Researcher: The target is GTP-binding protein 8 from Mucorales, possibly just one domain of it, and the binder is a 63-residue minibinder.

Target sequence: MDQAPDLQGRPEVAFVGRSNVGKSTLINTLTNNSKLVKTSSKPGHTRLLNFFNLGNQLTLVDMPGYGYRSKAEWGDLILDYLNTRRQLKRLFLLIDPVAGIKETDKMLIKQLDIQAVSFQVILTKRDKLSDEEFHRSRSSIEEYLAEESICCYPQLLVTGKKRKSKPGDAEYMEQELTRVKCAILSAAQLI

Starting binder: MLSFIERYKEFFRKLLKKLGKEKIAERLPSYIVEIYLEGKMDGKSEEEIIKLIEEIIKELEEA

Backbone model:
Amino acid sequence: MDQAPDLQGRPEVAFVGRSNVGKSTLINTLTNNSKLVKTSSKPGHTRLLNFFNLGNQLTLVDMPGYGYRSKAEWGDLILDYLNTRRQLKRLFLLIDPVAGIKETDKMLIKQLDIQAVSFQVILTKRDKLSDEEFHRSRSSIEEYLAEESICCYPQLLVTGKKRKSKPGDAEYMEQELTRVKCAILSAAQLI
Amino acid sequence: MLSFIERYKEFFRKLLKKLGKEKIAERLPSYIVEIYLEGKMDGKSEEEIIKLIEEIIKELEEA
């Protein structure tokens, strides 16, 4: 069903992060084998957003990636979105643990706290780091969030490709994907 | 690294300071569902989860 997003009370979650953070891979994984229908965006800044309906129960919003060269325009987009989409239940901030938390992530986190918007971090590309590298990066990000954020849900979520060379990794990554799905459904009050 | 229980206690305390008692009370049913689901997925017993929920409710009432 093609329907423009509006203020009809359908719960909404949004996905945001730097370009190439792994957001499109996650969105594709979440929307695979679903009857997700991309909706038309509103004129102006919101036309840069992709809206996906999952039945009549939930809207997924795919924000364009942010990077250094698009700061001002992206800032206007996110502010307009936060000020107009009251059905937003949680924003999922994707952070690539290889790159770590960057200044653009920190600026967004501050804005989310100012607006009192609930958010939760997803660490992407788990498969690109050794266990030691990942735990070091995760610990650094957790320390920042504990000290510098207010509205961040305390469980970090994890995504990445299954590593064939590591025993038990397929089950681990599937469990982590289940945690992401549960967080989305819980935020939407569907469970 | 903080435990499941300590992470949720700190989260709740920060939110209570930021949002105030009334807004937290409005959201409390959603927080309870989230704590229960995350606790079960983290392998916590029902008793541990209920105890945490009771502590959060008590702190809200005393705020």

Where do they meet?

Modeller: Two binder helices lie against the target's loop from Ser149 to Gln155 and its surroundings, including Arg90 on a strand and Arg179 and Ser186 on a helix. Every residue we discuss numbered above 63 is the target's, and the rest are the binder's. All structures and effects on binding here are a computer model's best guesses, not measurements.

Researcher: The starting binder is our baseline. Its Phe11, in the first helix, rests against the target's Cys152, Tyr153 and Pro154. Can I order F11V without worrying about losing binding?

Modeller: No, binding likely drops sharply, and no reliable binding arrangement emerges. Valine is probably too short to cover that loop.

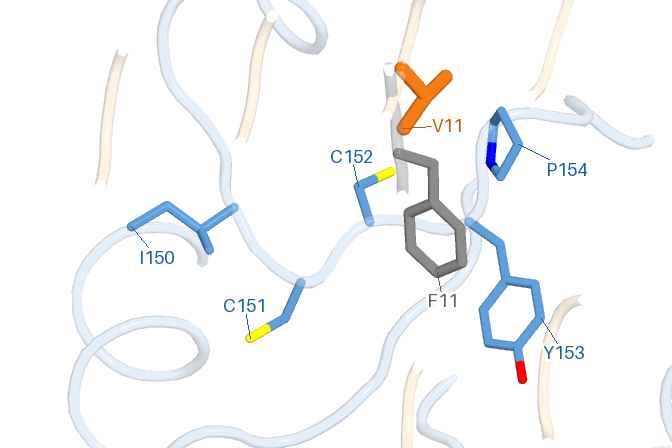
F11V, with the old side chain gray, the new one orange and target residues Ile150 to Pro154 blue. The close-ups each come from a single predicted structure, whose polar contacts are dashed; a bond that most other predictions lack is treated as absent in the text.

Researcher: Describe how F11S, replacing the same ring, binds compared with the baseline.

Modeller: It is predicted to bind more weakly, with an uncertain placement. Small, polar serine presumably cannot replace the ring's nonpolar packing.

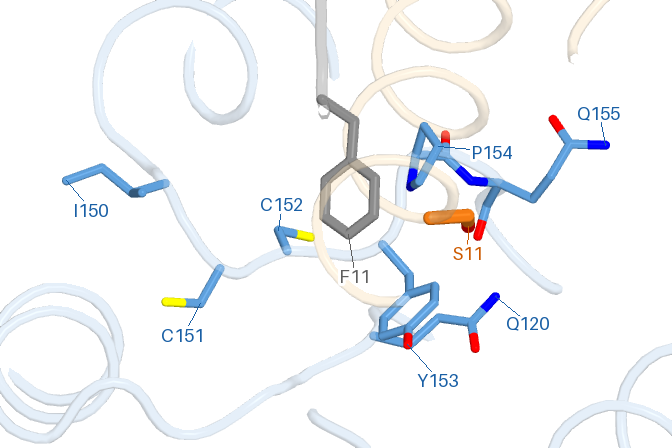
F11S, overlaid on the baseline pose beside target residues Ile150 to Gln155.

Researcher: Lys14, a turn along, hydrogen-bonds to the backbone of Ala146 and Ser149 and leans on Ile150. Does K14V show enhanced affinity?

Modeller: No, predicted affinity is greatly diminished, and the complex is poorly defined. Valine lacks lysine's reach and its amino group, which likely anchors to backbone carbonyls.

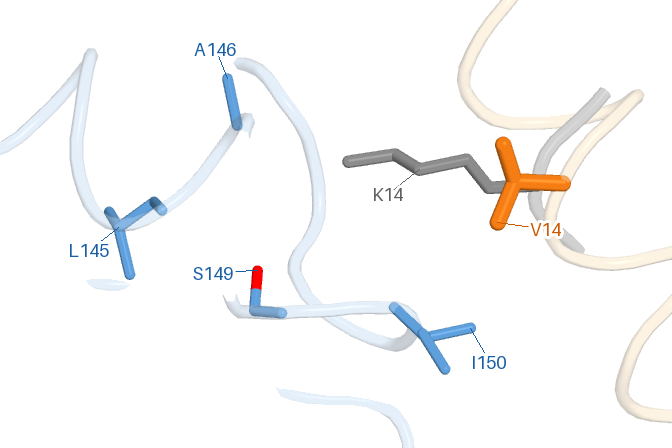
K14V near the target's Ala146, Ser149 and Ile150.

Researcher: Arg7 touches Pro154 and hydrogen-bonds to Gln155. In the second helix, Met41 meets Arg179 through packing and a backbone hydrogen bond, while Asp42 grazes Gln155 and Arg179. True or false: R7Y/M41T/D42Y would cost some binding.

Modeller: True, a large loss is predicted. With no dependable pose, I cannot divide the blame among the three mutations.

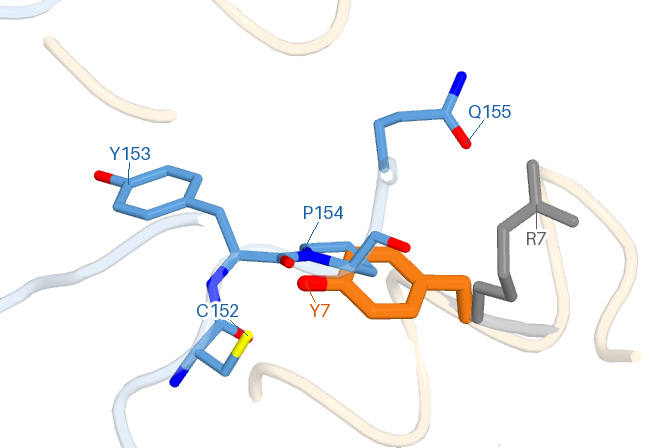
R7Y, overlaid on the baseline pose beside target residues Cys152 to Gln155.

Researcher: Phe11 and Lys14 contact the loop, and Lys18 reaches Ile150 and hydrogen-bonds to the backbone of Asp113. Judge F11W/K14R/K18I: does binding drop?

Modeller: Yes, modelled binding drops steeply, and the binder finds no clear position. Tryptophan might crowd the loop, and isoleucine's side chain cannot hydrogen-bond, but neither effect is isolated.

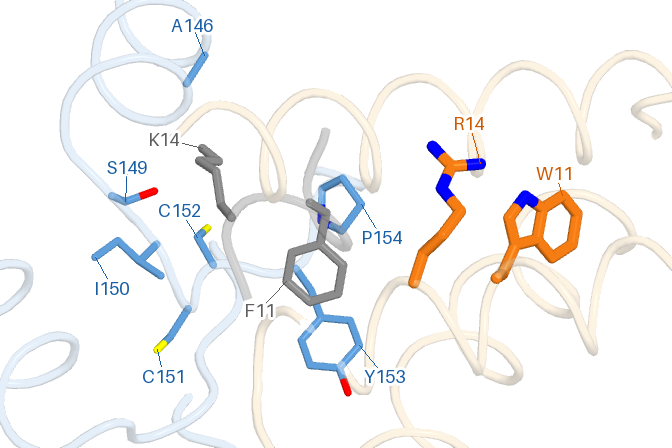
F11W and K14R, overlaid on the baseline pose near the target's Ala146 and Ser149 to Pro154.

Researcher: Does F11R, swapping the ring on the loop for arginine, retain less affinity than the baseline?

Modeller: Yes, it is expected to retain far less, with no trustworthy pose. Burying a charge against this largely nonpolar patch is probably costly.

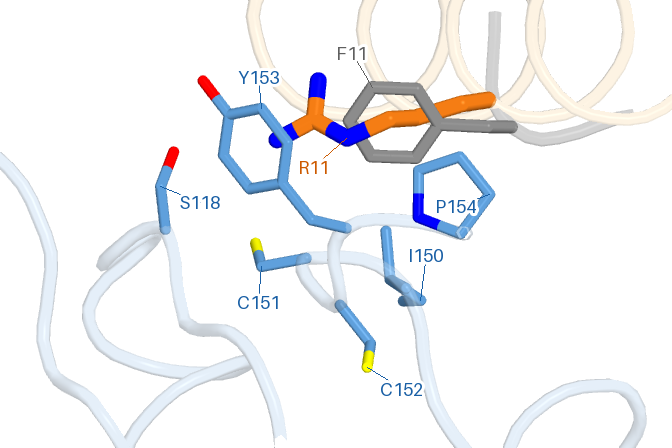
F11R beside the target's Ser118 and Ile150 to Pro154.

Researcher: Glu34, in the second helix, forms a salt bridge with Arg90, touches Tyr153 and hydrogen-bonds to Ser186. Can I safely order K14H/E34L/M41D, which also replaces the lysine on the loop and the methionine on Arg179?

Modeller: No, binding likely falls a long way. The placement is unresolved, and disturbing several contacts together may be the cause.

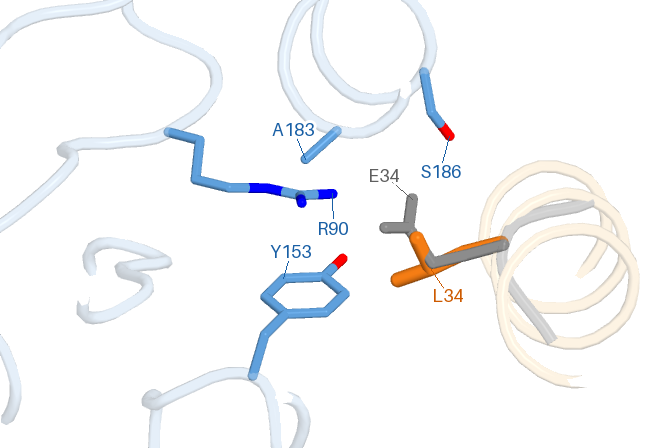
E34L, overlaid on the baseline pose near the target's Arg90, Tyr153 and Ser186.

Researcher: In the first helix, Ile5 and Glu10 make no lasting target contact, while Leu15 rests on Cys151. Describe how I5K/E10K/L15A binds.

Modeller: It is predicted to bind much more tightly and becomes the baseline. Lys10 lies against Ala146 and forms a salt bridge with Glu147, Ala15 only brushes Ile150, and Lys5 has no steady partner. Elsewhere, Leu19 now meets Ala116, and Arg27 hydrogen-bonds to Ser118 and the backbone of Ala116, while Arg7 leaves Pro154. The new charge pair and smaller side chain may let the binder settle differently, though no single mutation can take the credit.

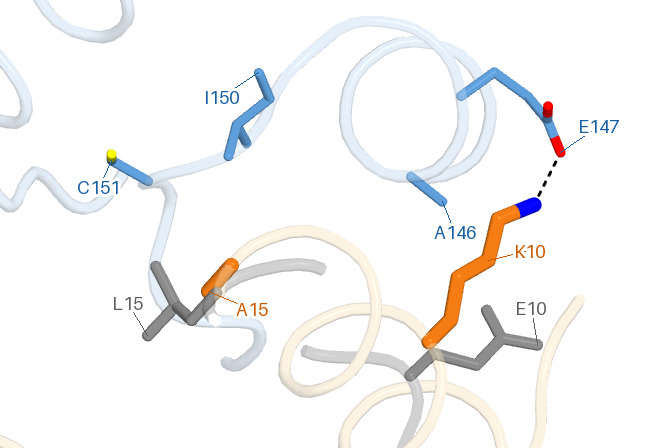
L15A and E10K with the target's Ala146, Glu147, Ile150 and Cys151.

Researcher: Met41 now lies against Thr178 and Arg179, with backbone hydrogen bonds to Gln175 and Arg179. Does M41F enhance affinity?

Modeller: No, computed affinity is much diminished. Phe41 keeps those contacts except the Gln175 bond and adds Cys182, while Glu34 gains packing against Arg90. These contacts don't explain so large a loss.

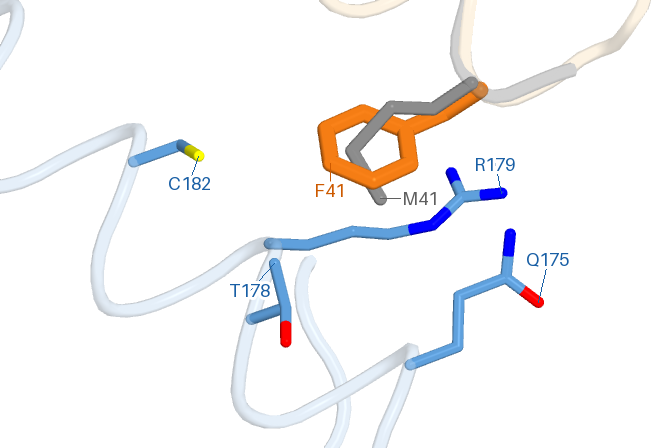
M41F beside the target's Gln175, Thr178, Arg179 and Cys182.

Researcher: Tyr8 sits on Pro154, Phe12 has no steady target contact, and Asp42 now forms a salt bridge with Arg179. True or false: Y8V/F12L/D42E would cost binding.

Modeller: True, much of the predicted binding is lost, along with any clear pose. Removing two rings might weaken both the interface and the binder's own packing.

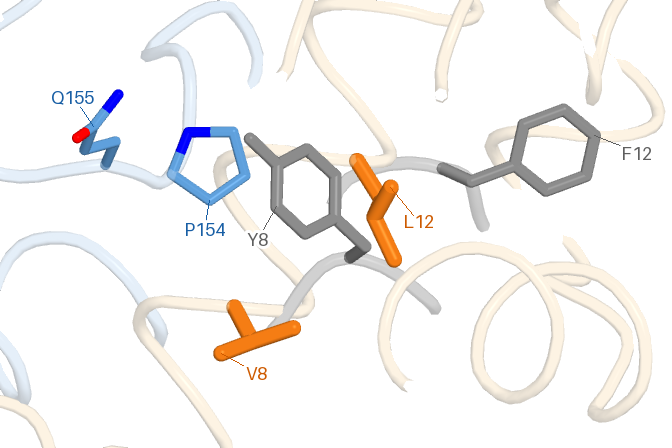
Y8V and F12L, overlaid on the baseline pose near the target's Pro154 and Gln155.

Researcher: Arg27 hydrogen-bonds to Ala116 and Ser118, Glu34 pairs with Arg90, and Asp42 with Arg179. Judge R27F/E34V/D42N: does binding drop?

Modeller: Yes, it is expected to drop heavily, with no convincing placement. Removing these charged contacts together plausibly loosens the second helix's hold.

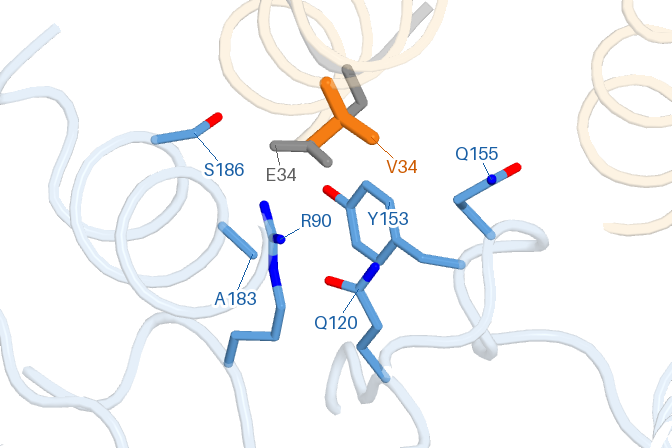
E34V near the target's Arg90, Tyr153 and Ser186.

Researcher: Glu34 still contacts Arg90, Tyr153 and Ser186, Lys40 has no steady target partner, and Met41 meets Gln175, Thr178 and Arg179. Does E34A/K40L/M41F retain less affinity?

Modeller: No, it is predicted to hold more, and it becomes the baseline. Ala34 keeps only Tyr153, Leu40 makes no lasting contact, and Phe41 covers Thr178, Arg179 and Cys182. Ser30 loses a hydrogen bond to Tyr153. Since M41F alone fares badly, E34A, K40L or both apparently compensate or help accommodate the ring, though the contacts don't show how.

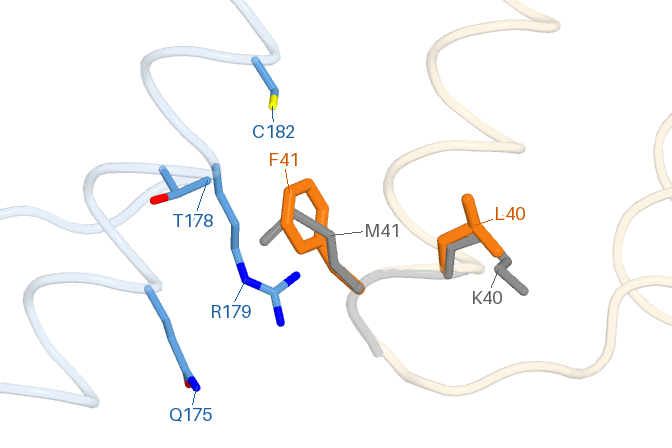
M41F and K40L with the target's Gln175, Thr178, Arg179 and Cys182.

Researcher: Phe11 now spans Cys151 through Pro154. Can I order F11Y without worrying?

Modeller: No, binding likely drops sharply. Tyr11 touches Ala146 and hydrogen-bonds to its backbone, and keeps Cys152 through Pro154, but loses Cys151. The new bond may not repay the cost of burying a hydroxyl.

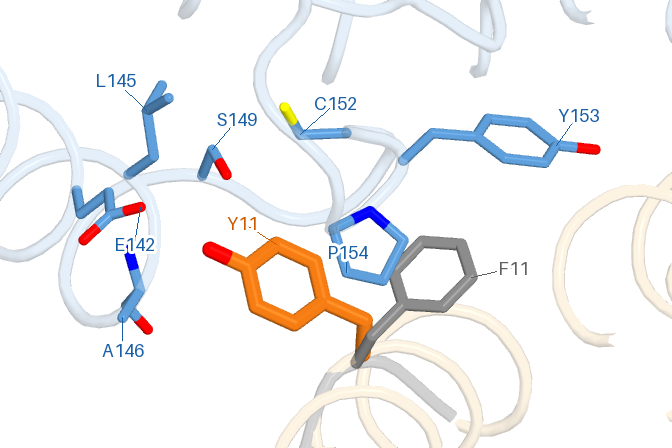
F11Y near the target's Ala146 and Cys152 to Pro154.

Researcher: Ile24, in the second helix, has no persistent target contact. Describe how I24V binds compared with the baseline.

Modeller: It is modelled to bind more tightly and is carried forward. Val24 also stays off the target, but Lys14 regains its packing on Ile150 and Lys18 its hydrogen bond to the Asp113 backbone. The effect is presumably indirect, perhaps through how the helices fit together.

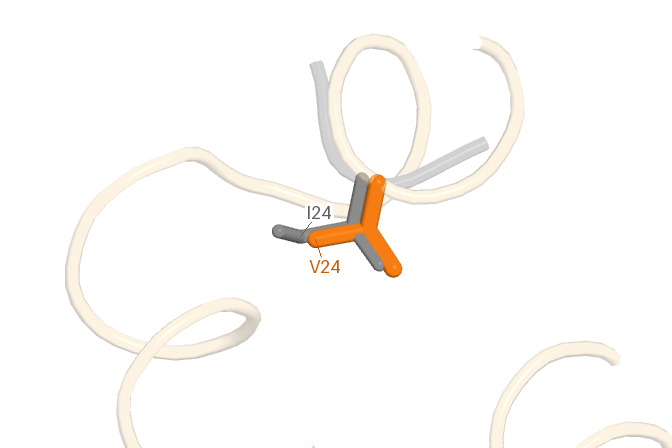
I24V, with no target residue close enough to be drawn.

Researcher: Arg7 now forms a salt bridge with Glu142, Glu38 rests on Gln155, and Asp42 pairs with Arg179. Does R7H/E38Y/D42Y show enhanced affinity?

Modeller: No, predicted affinity is greatly diminished, and the pose is uncertain. Lost charge pairs, added bulk or both could be responsible.

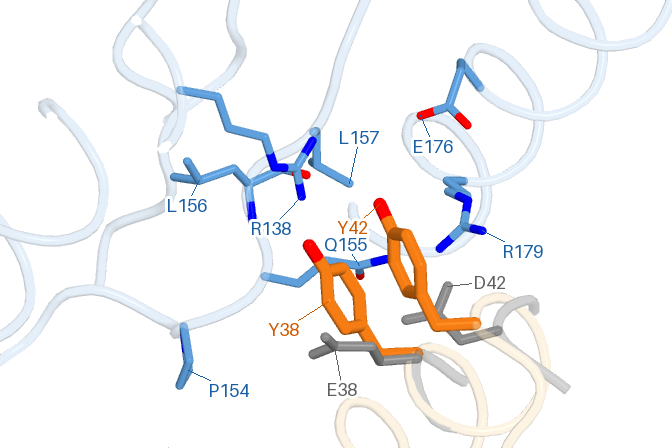
E38Y and D42Y, overlaid on the baseline pose near the target's Gln155 and Arg179.

Researcher: Which design comes out best?

Modeller: The one carrying I5K/E10K/L15A/I24V/E34A/K40L/M41F. It has a confidently modelled interface and is predicted to bind far better than the start.

Final binder: MLSFKERYKKFFRKALKKLGKEKVAERLPSYIVAIYLEGLFDGKSEEEIIKLIEEIIKELEEA

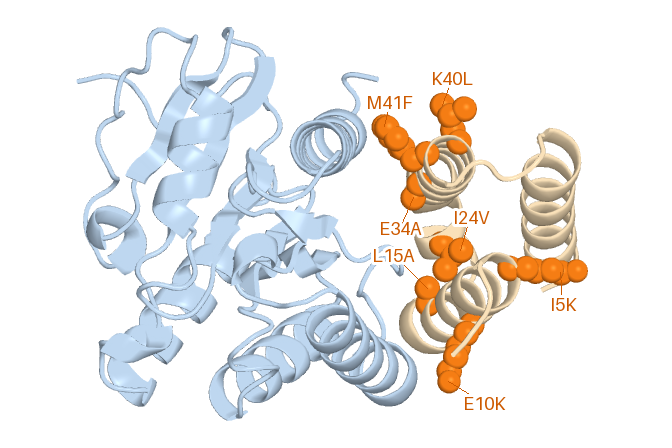
The final complex, with the target pale blue, the binder pale orange and side chains that differ from the start as orange spheres.

Researcher: So what does this target want from a binder?

Modeller: The predictions favor phenylalanine at binder position 11, against the target's Cys151 to Pro154, and lysine at 14, reaching the backbone of Ala146 and Ser149. Single mutations support both.

The evidence elsewhere comes mostly from combined mutations. The favored design surrounds that center with complementary charges: Arg7 for Glu142, Lys10 for Glu147 and Asp42 for Arg179. Long hydrogen-bond donors at 18 and 27 reach Asp113, Ala116 and Ser118, while Tyr8 covers Pro154. It also has small alanines at 15 and 34, and valine at 24 helps from outside the interface.

The predictions argue against valine, serine, arginine or even tyrosine at 11, valine at 14, and stripping several charged contacts at once. Phenylalanine at 41, against the target helix bearing Arg179, is favored alongside E34A/K40L but best avoided on its own.